# Shaping a minibinder against an Asgard Roadblock/LAMTOR2 protein

The surface this binder covers is made of two helices and their neighboring loops, with acidic and basic side chains set around some hydrophobic ones. It belongs to a Roadblock/LAMTOR2 domain-containing protein from the Asgard group, possibly to just one domain of it. Every structure and outcome here is a computer prediction, with no assay behind it.

The target sequence: MAESPEMKQRMYQVLREIGEFTDLEALAVVNREGMKVSVFAKRGSDPDLLSAISAAILSTGERAVSMNEHGQLLEVIIRGEKGFTILTSAGDHIIIGASLELNSMGLTIRVLRKYAVKIQEVICGDCDEIGPISLD

The starting binder, 65 residues with three helices: SITRETRELLAASGDPELAAAFAVYKKRRNELGSMGPNALSDEDLAEFRKIIDRLKRVMAKVRAQ

Folding the sequences together gives this model.
């Protein structure tokens, strides 16, 4: 079902755009069960580990915001001494971005928020607003 | 990442135009990165897009040599 060549190509384009704004070592989109929908990783990255850990963290974060009545989970920020990982909510999916460039964290968060909407549109294969593929 | 690709190409070529474009990219990325995410506008991102595109054009020129 989620193997459409058109959807895969659109997703790769979106992930490439995110990667050009930010200096990510790994970028993945997963569903709420932690299954990867698409991955864009640099050499030497382990996207499977990021996906497994991120799904567990998201589940806990969703529970925390619900228990505290903070609304919908927007993002989880995991900042370490040598890098960071951002988990951004995209509806029923999660965008996972990891970077070794600590000075880019605010930019990364902002870019992932901007593209969370677009990723939801790409994953929704029957989005009402799918327009012409090419014009002009 | 674009940073790693540029560093590798610069180390291999020594191209001064590439070094200058990379410096502009790094400076602006760090400036934007130090801002809070709510302070960054779509206009800020569009301006940074232009800087990224210029860096990519210079990289392509150097690779063609």

Every swap is made in the binder, and each variant is compared with the template, the best design so far.

## 1. What does Leu40Ala do?

It brings a predicted loss. From the loop before the binder's third helix, Leu40 packs against target Leu107 and Arg110. Alanine keeps the backbone hydrogen bond to Arg110 but gives up the packing, probably because it is too short.

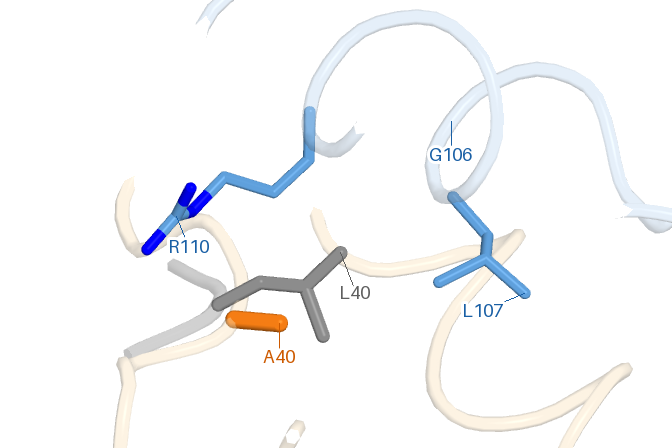
Leu40Ala with target Gly106, Leu107 and Arg110, showing the old side chain in gray, the new one in orange and the target in blue. Only one of the repeated predictions is pictured each time, with dashes for its possible hydrogen bonds; the text follows the consensus of the predictions, so the two can differ.

## 2. How does Ile2Arg fare?

Predicted binding is improved, and this variant becomes the template. Ile2, in the first helix, only grazes target Asp23. In a shifted pose, arginine hydrogen-bonds to the backbone of target Glu20, while its own backbone bonds to Asp23. A long hydrogen-bond donor seems to suit this acidic edge.

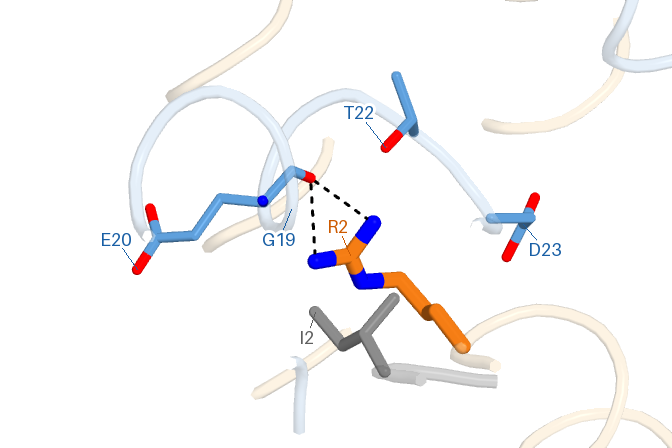
Ile2Arg with target Gly19, Glu20, Thr22 and Asp23.

## 3. What about Thr3Arg, next door?

This variant is a poorer predicted binder. Thr3 holds target Asp23 through both side chain and backbone. Arginine trades those hydrogen bonds for a salt bridge with target Glu101, and the pose moves. The close grip on Asp23 appears to be worth more.

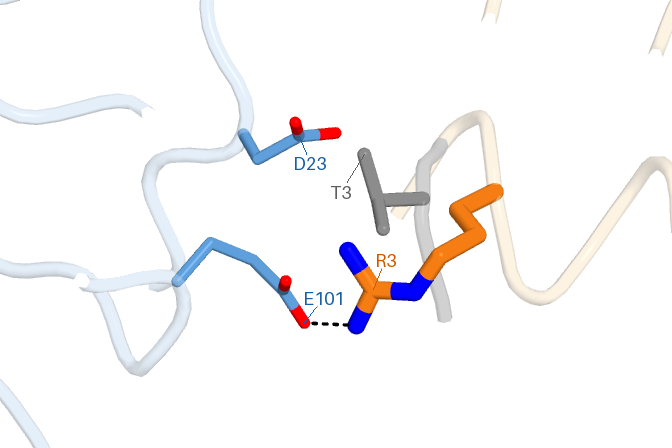
Thr3Arg with target Asp23 and Glu101.

## 4. Does Asn30Thr make a difference?

Predicted binding is essentially unchanged, so the template stays. Asn30, in the second helix, merely brushes target Asn103, and threonine makes no lasting contact. There seems to be little at stake here.

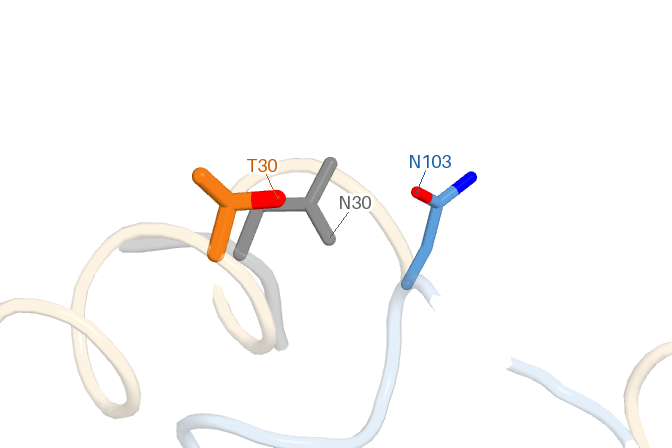
Asn30Thr with target Asn103.

## 5. How does Leu40Ala fare alongside Arg2?

Again the result is a predicted loss. In this template the loop leucine rests on target Arg110 and Val111, whereas alanine offers only a backbone hydrogen bond to Arg110. The repeat strengthens the case that leucine's hydrophobic bulk matters.

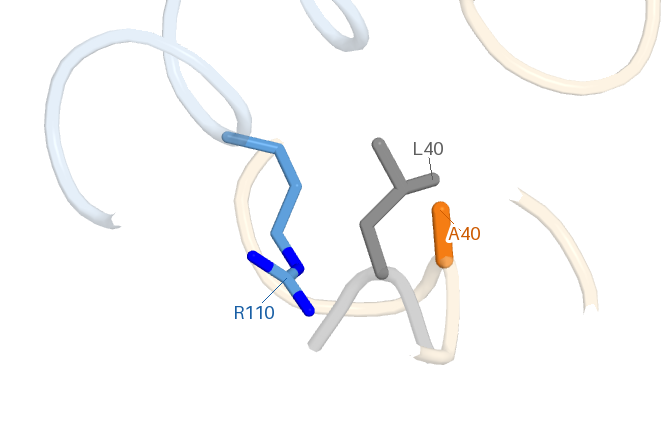
Leu40Ala with target Arg110, the old binder overlaid on the new pose.

## 6. What happens with Thr3Ser and Ala39Asp?

The pair gives a predicted gain and is carried forward. Serine keeps threonine's hydroxyl, its hydrogen bonds to target Asp23 and its packing on Glu101. In the binder's loop, Ala39 skims target Arg110, and aspartate skims both Arg110 and Arg113. A negative charge may suit those arginines, but the contacts hardly change, and neither swap can be credited alone.

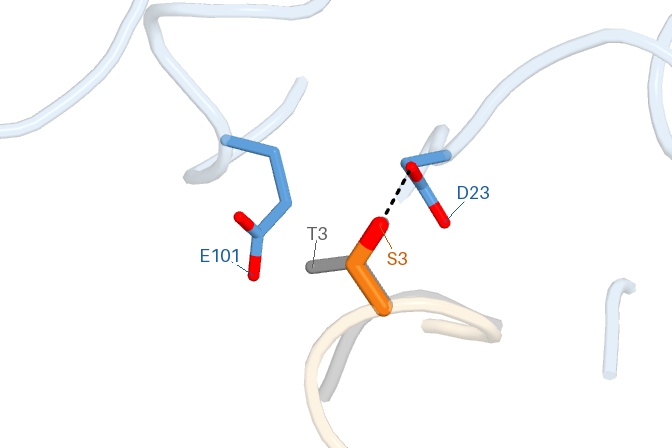
Thr3Ser with target Asp23 and Glu101.

## 7. Where do Tyr25Leu and Asp42Ala lead?

They lead to a large predicted loss. In the template, Tyr25 of the second helix hydrogen-bonds to target Asp23, and Asp42 of the third forms a salt bridge with target Lys114. Neither new side chain has the chemistry for these bonds. The variant cannot be placed reliably on the target, so its contacts are unknown, and either swap could be responsible.

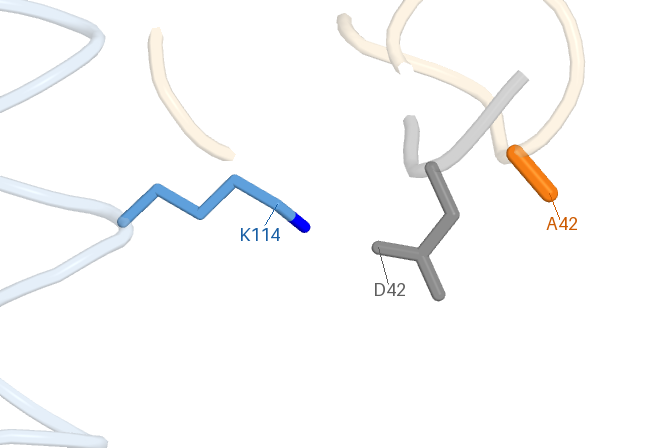
Asp42Ala with target Lys114, the variant overlaid on the earlier design's pose.

## 8. What is the effect of Arg49Val?

Predicted binding is reduced. Both residues lean on target Phe21 from the third helix, but with valine the binder's Phe48 loses its own contact with that ring. The short, branched side chain may support the local packing less well.

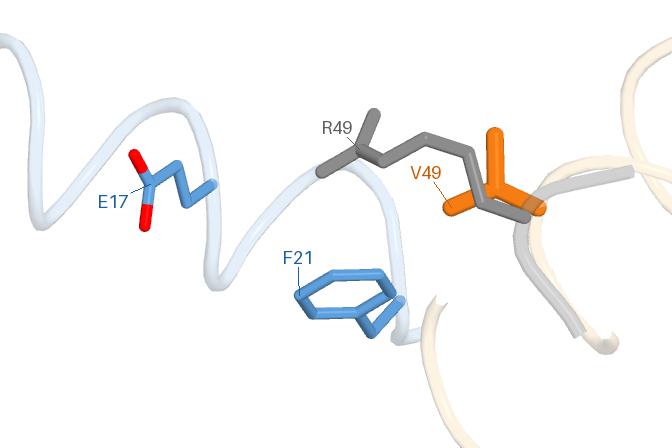
Arg49Val with target Glu17 and Phe21.

## 9. How does Arg29Phe compare?

It makes a poorer predicted binder. Arg29, in the second helix, lies against target Asn103, Ser104 and Leu107. Phenylalanine keeps Ser104 and Leu107 but exchanges Asn103 for Asp23, and binder Tyr25 loses its hydrogen bond to Asp23. A nonpolar ring is plausibly a poor neighbor for that carboxylate.

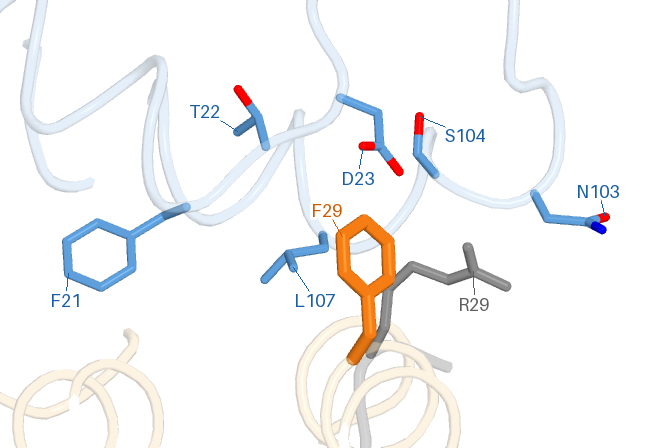
Arg29Phe with target Phe21, Thr22, Asp23, Asn103, Ser104 and Leu107.

## 10. And Arg29His?

This swap is also a predicted loss. Histidine still meets target Ser104 and Leu107, but no longer Asn103. It is polar, yet shorter than arginine and mostly uncharged, which suggests that reach or positive charge counts here.

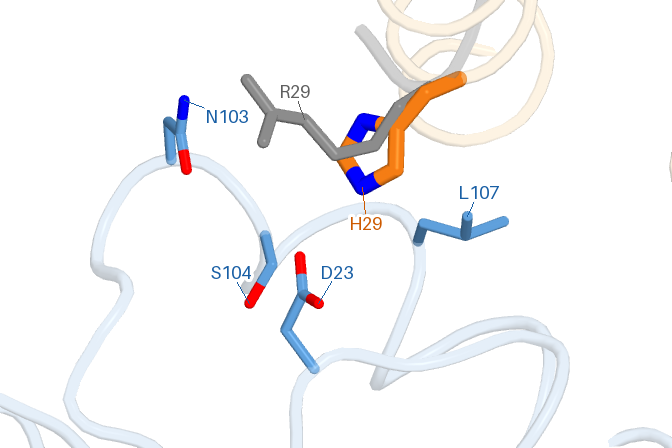
Arg29His with target Asp23, Asn103, Ser104 and Leu107.

## 11. What comes of Arg4Pro?

Predicted binding falls. Arg4, in the first helix, sits near the like charge of target Lys42, and proline has no stable target contact. The repulsion is gone, but the pose shifts and binder Arg2 and Ser3 lose their hydrogen bonds to target Asp23. Proline's rigid backbone may disturb this segment.

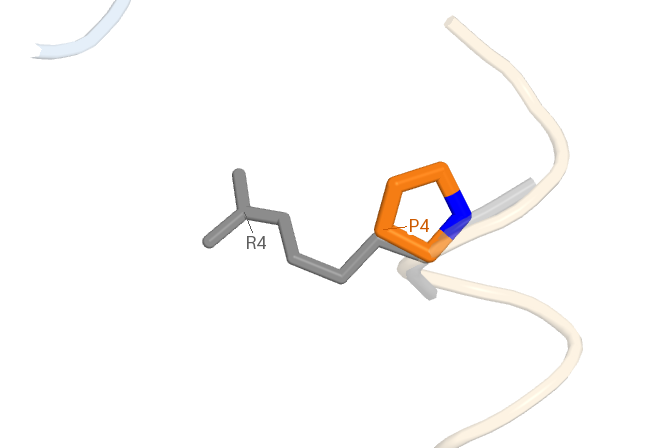
Arg4Pro, the old binder overlaid on the new pose, with no target residue near enough to draw.

## 12. How do Arg4Ile and Leu45Phe fare together?

The variant is a poorer predicted binder. Isoleucine removes the positive charge near target Lys42 and only grazes Glu25. In the third helix, Leu45 packs on target Phe21 and Lys114; phenylalanine adds Val111 and Tyr115, while binder Leu40 loses Val111. The ring may crowd its neighbor, though the effects of the two swaps cannot be separated.

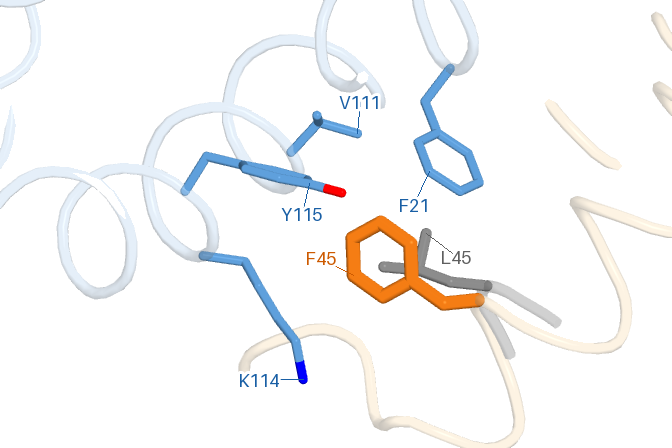
Leu45Phe with target Phe21, Val111, Lys114 and Tyr115.

## 13. What do Arg2Lys and Tyr25Met do?

Predicted binding is sharply reduced. In the template, Arg2 has a salt bridge and a hydrogen bond with target Glu20, and both Arg2 and Tyr25 bond to target Asp23. Neither replacement holds a steady contact, the pose moves, and binder Ser3 also lets go of Asp23. Lysine lacks arginine's branched donor group and methionine lacks a hydroxyl, so either could unravel this network.

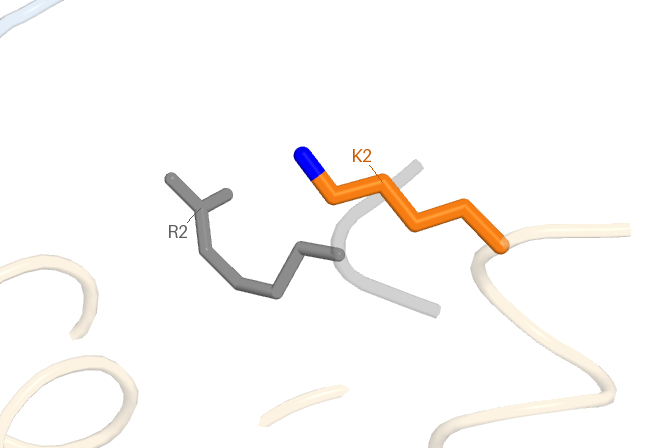
Arg2Lys, the old binder overlaid on the new pose, with no target residue near enough to draw.

## 14. What about Ser1Tyr with Leu40His?

The predicted loss is large. At the binder's tip, Ser1 touches target Asp23 and hydrogen-bonds to Glu101 and Asp136; tyrosine makes only a backbone bond to Asp23. In the loop, histidine keeps leucine's packing on target Arg110 but loses Val111 and a backbone bond to Lys114. Bulk at the tip, polarity in the loop or both may be the cause.

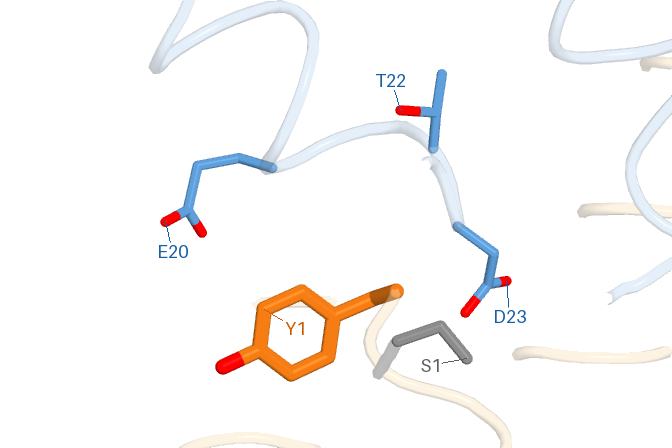
Ser1Tyr with target Glu20, Thr22 and Asp23, the old binder overlaid on the new pose.

## 15. How does Ile52Ala turn out?

It yields a better predicted binder and a new template. Alanine, like isoleucine, packs on target Phe21 from the third helix, but the pose shifts. Binder Ser1 and Arg2 gain backbone-to-backbone hydrogen bonds with target Leu24 and Thr22, respectively, although Arg2 loses its salt bridge to Glu20. The smaller side chain may give the binder room to settle differently.

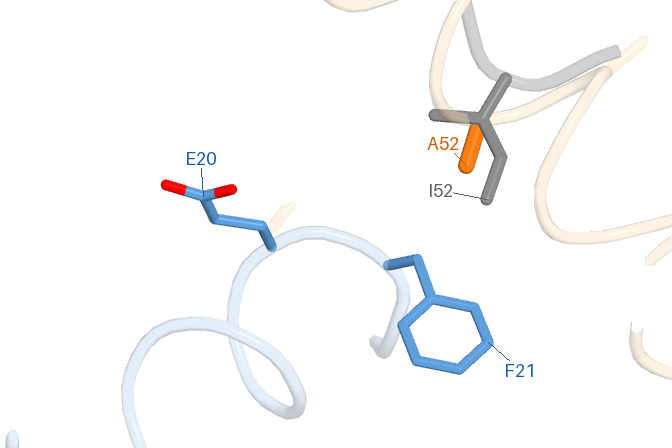
Ile52Ala with target Glu20 and Phe21.

## 16. What does Arg29Gln change?

Predicted binding is reduced. In this template, Arg29 forms salt bridges with target Asp23 and Glu101. Glutamine keeps the packing on Ser104 and hydrogen-bonds to Asp23, but is neutral. As with phenylalanine and histidine, the missing charge and reach are the likely cost.

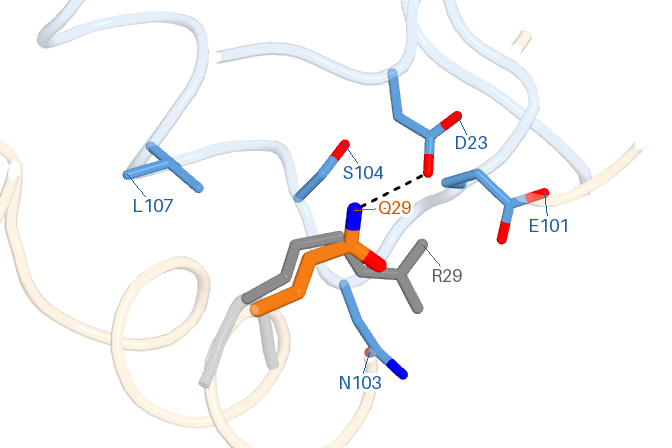
Arg29Gln with target Asp23, Glu101, Asn103, Ser104 and Leu107.

## What does this target want from a binder?

The best design is variant 15, carrying Ile2Arg, Thr3Ser, Ala39Asp and Ile52Ala. It is a far better predicted binder than the start, and its interface is modelled with confidence.

Its sequence: SRSRETRELLAASGDPELAAAFAVYKKRRNELGSMGPNDLSDEDLAEFRKIADRLKRVMAKVRAQ

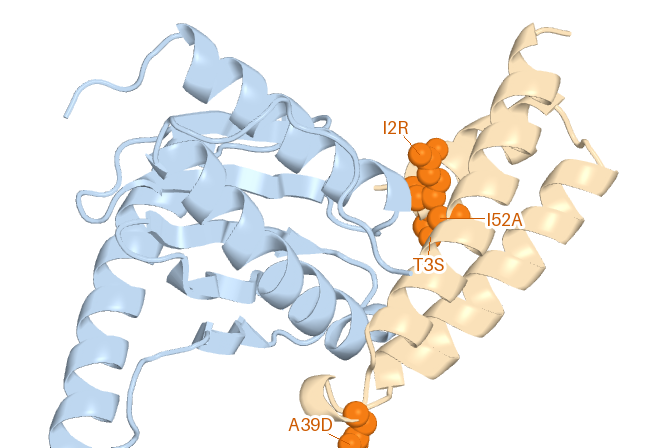
The final complex, with the target in pale blue, the binder in pale orange and side chains changed from the start as orange spheres.

Around target Asp23, the predictions favor hydrogen-bond donors on the binder: arginine at position 2, a small hydroxyl residue at 3, and arginine at 29, which also reaches target Glu101. Ser1 and Tyr25 look worth keeping, though they were only changed in pairs.

Along the target helix bearing Arg110 and Lys114, the favored design combines leucines at 40 and 45 with a salt-bridging Asp42; only Leu40 was tested alone. Target Phe21 is covered by binder Phe48, Arg49 and Ala52, with arginine preferred to valine at 49 and alanine to isoleucine at 52.

The predictions argue against arginine at 3, proline at 4, alanine at 40, and phenylalanine, histidine or glutamine at 29. Above all, they discourage loosening the hold on Asp23, even in exchange for new contacts elsewhere.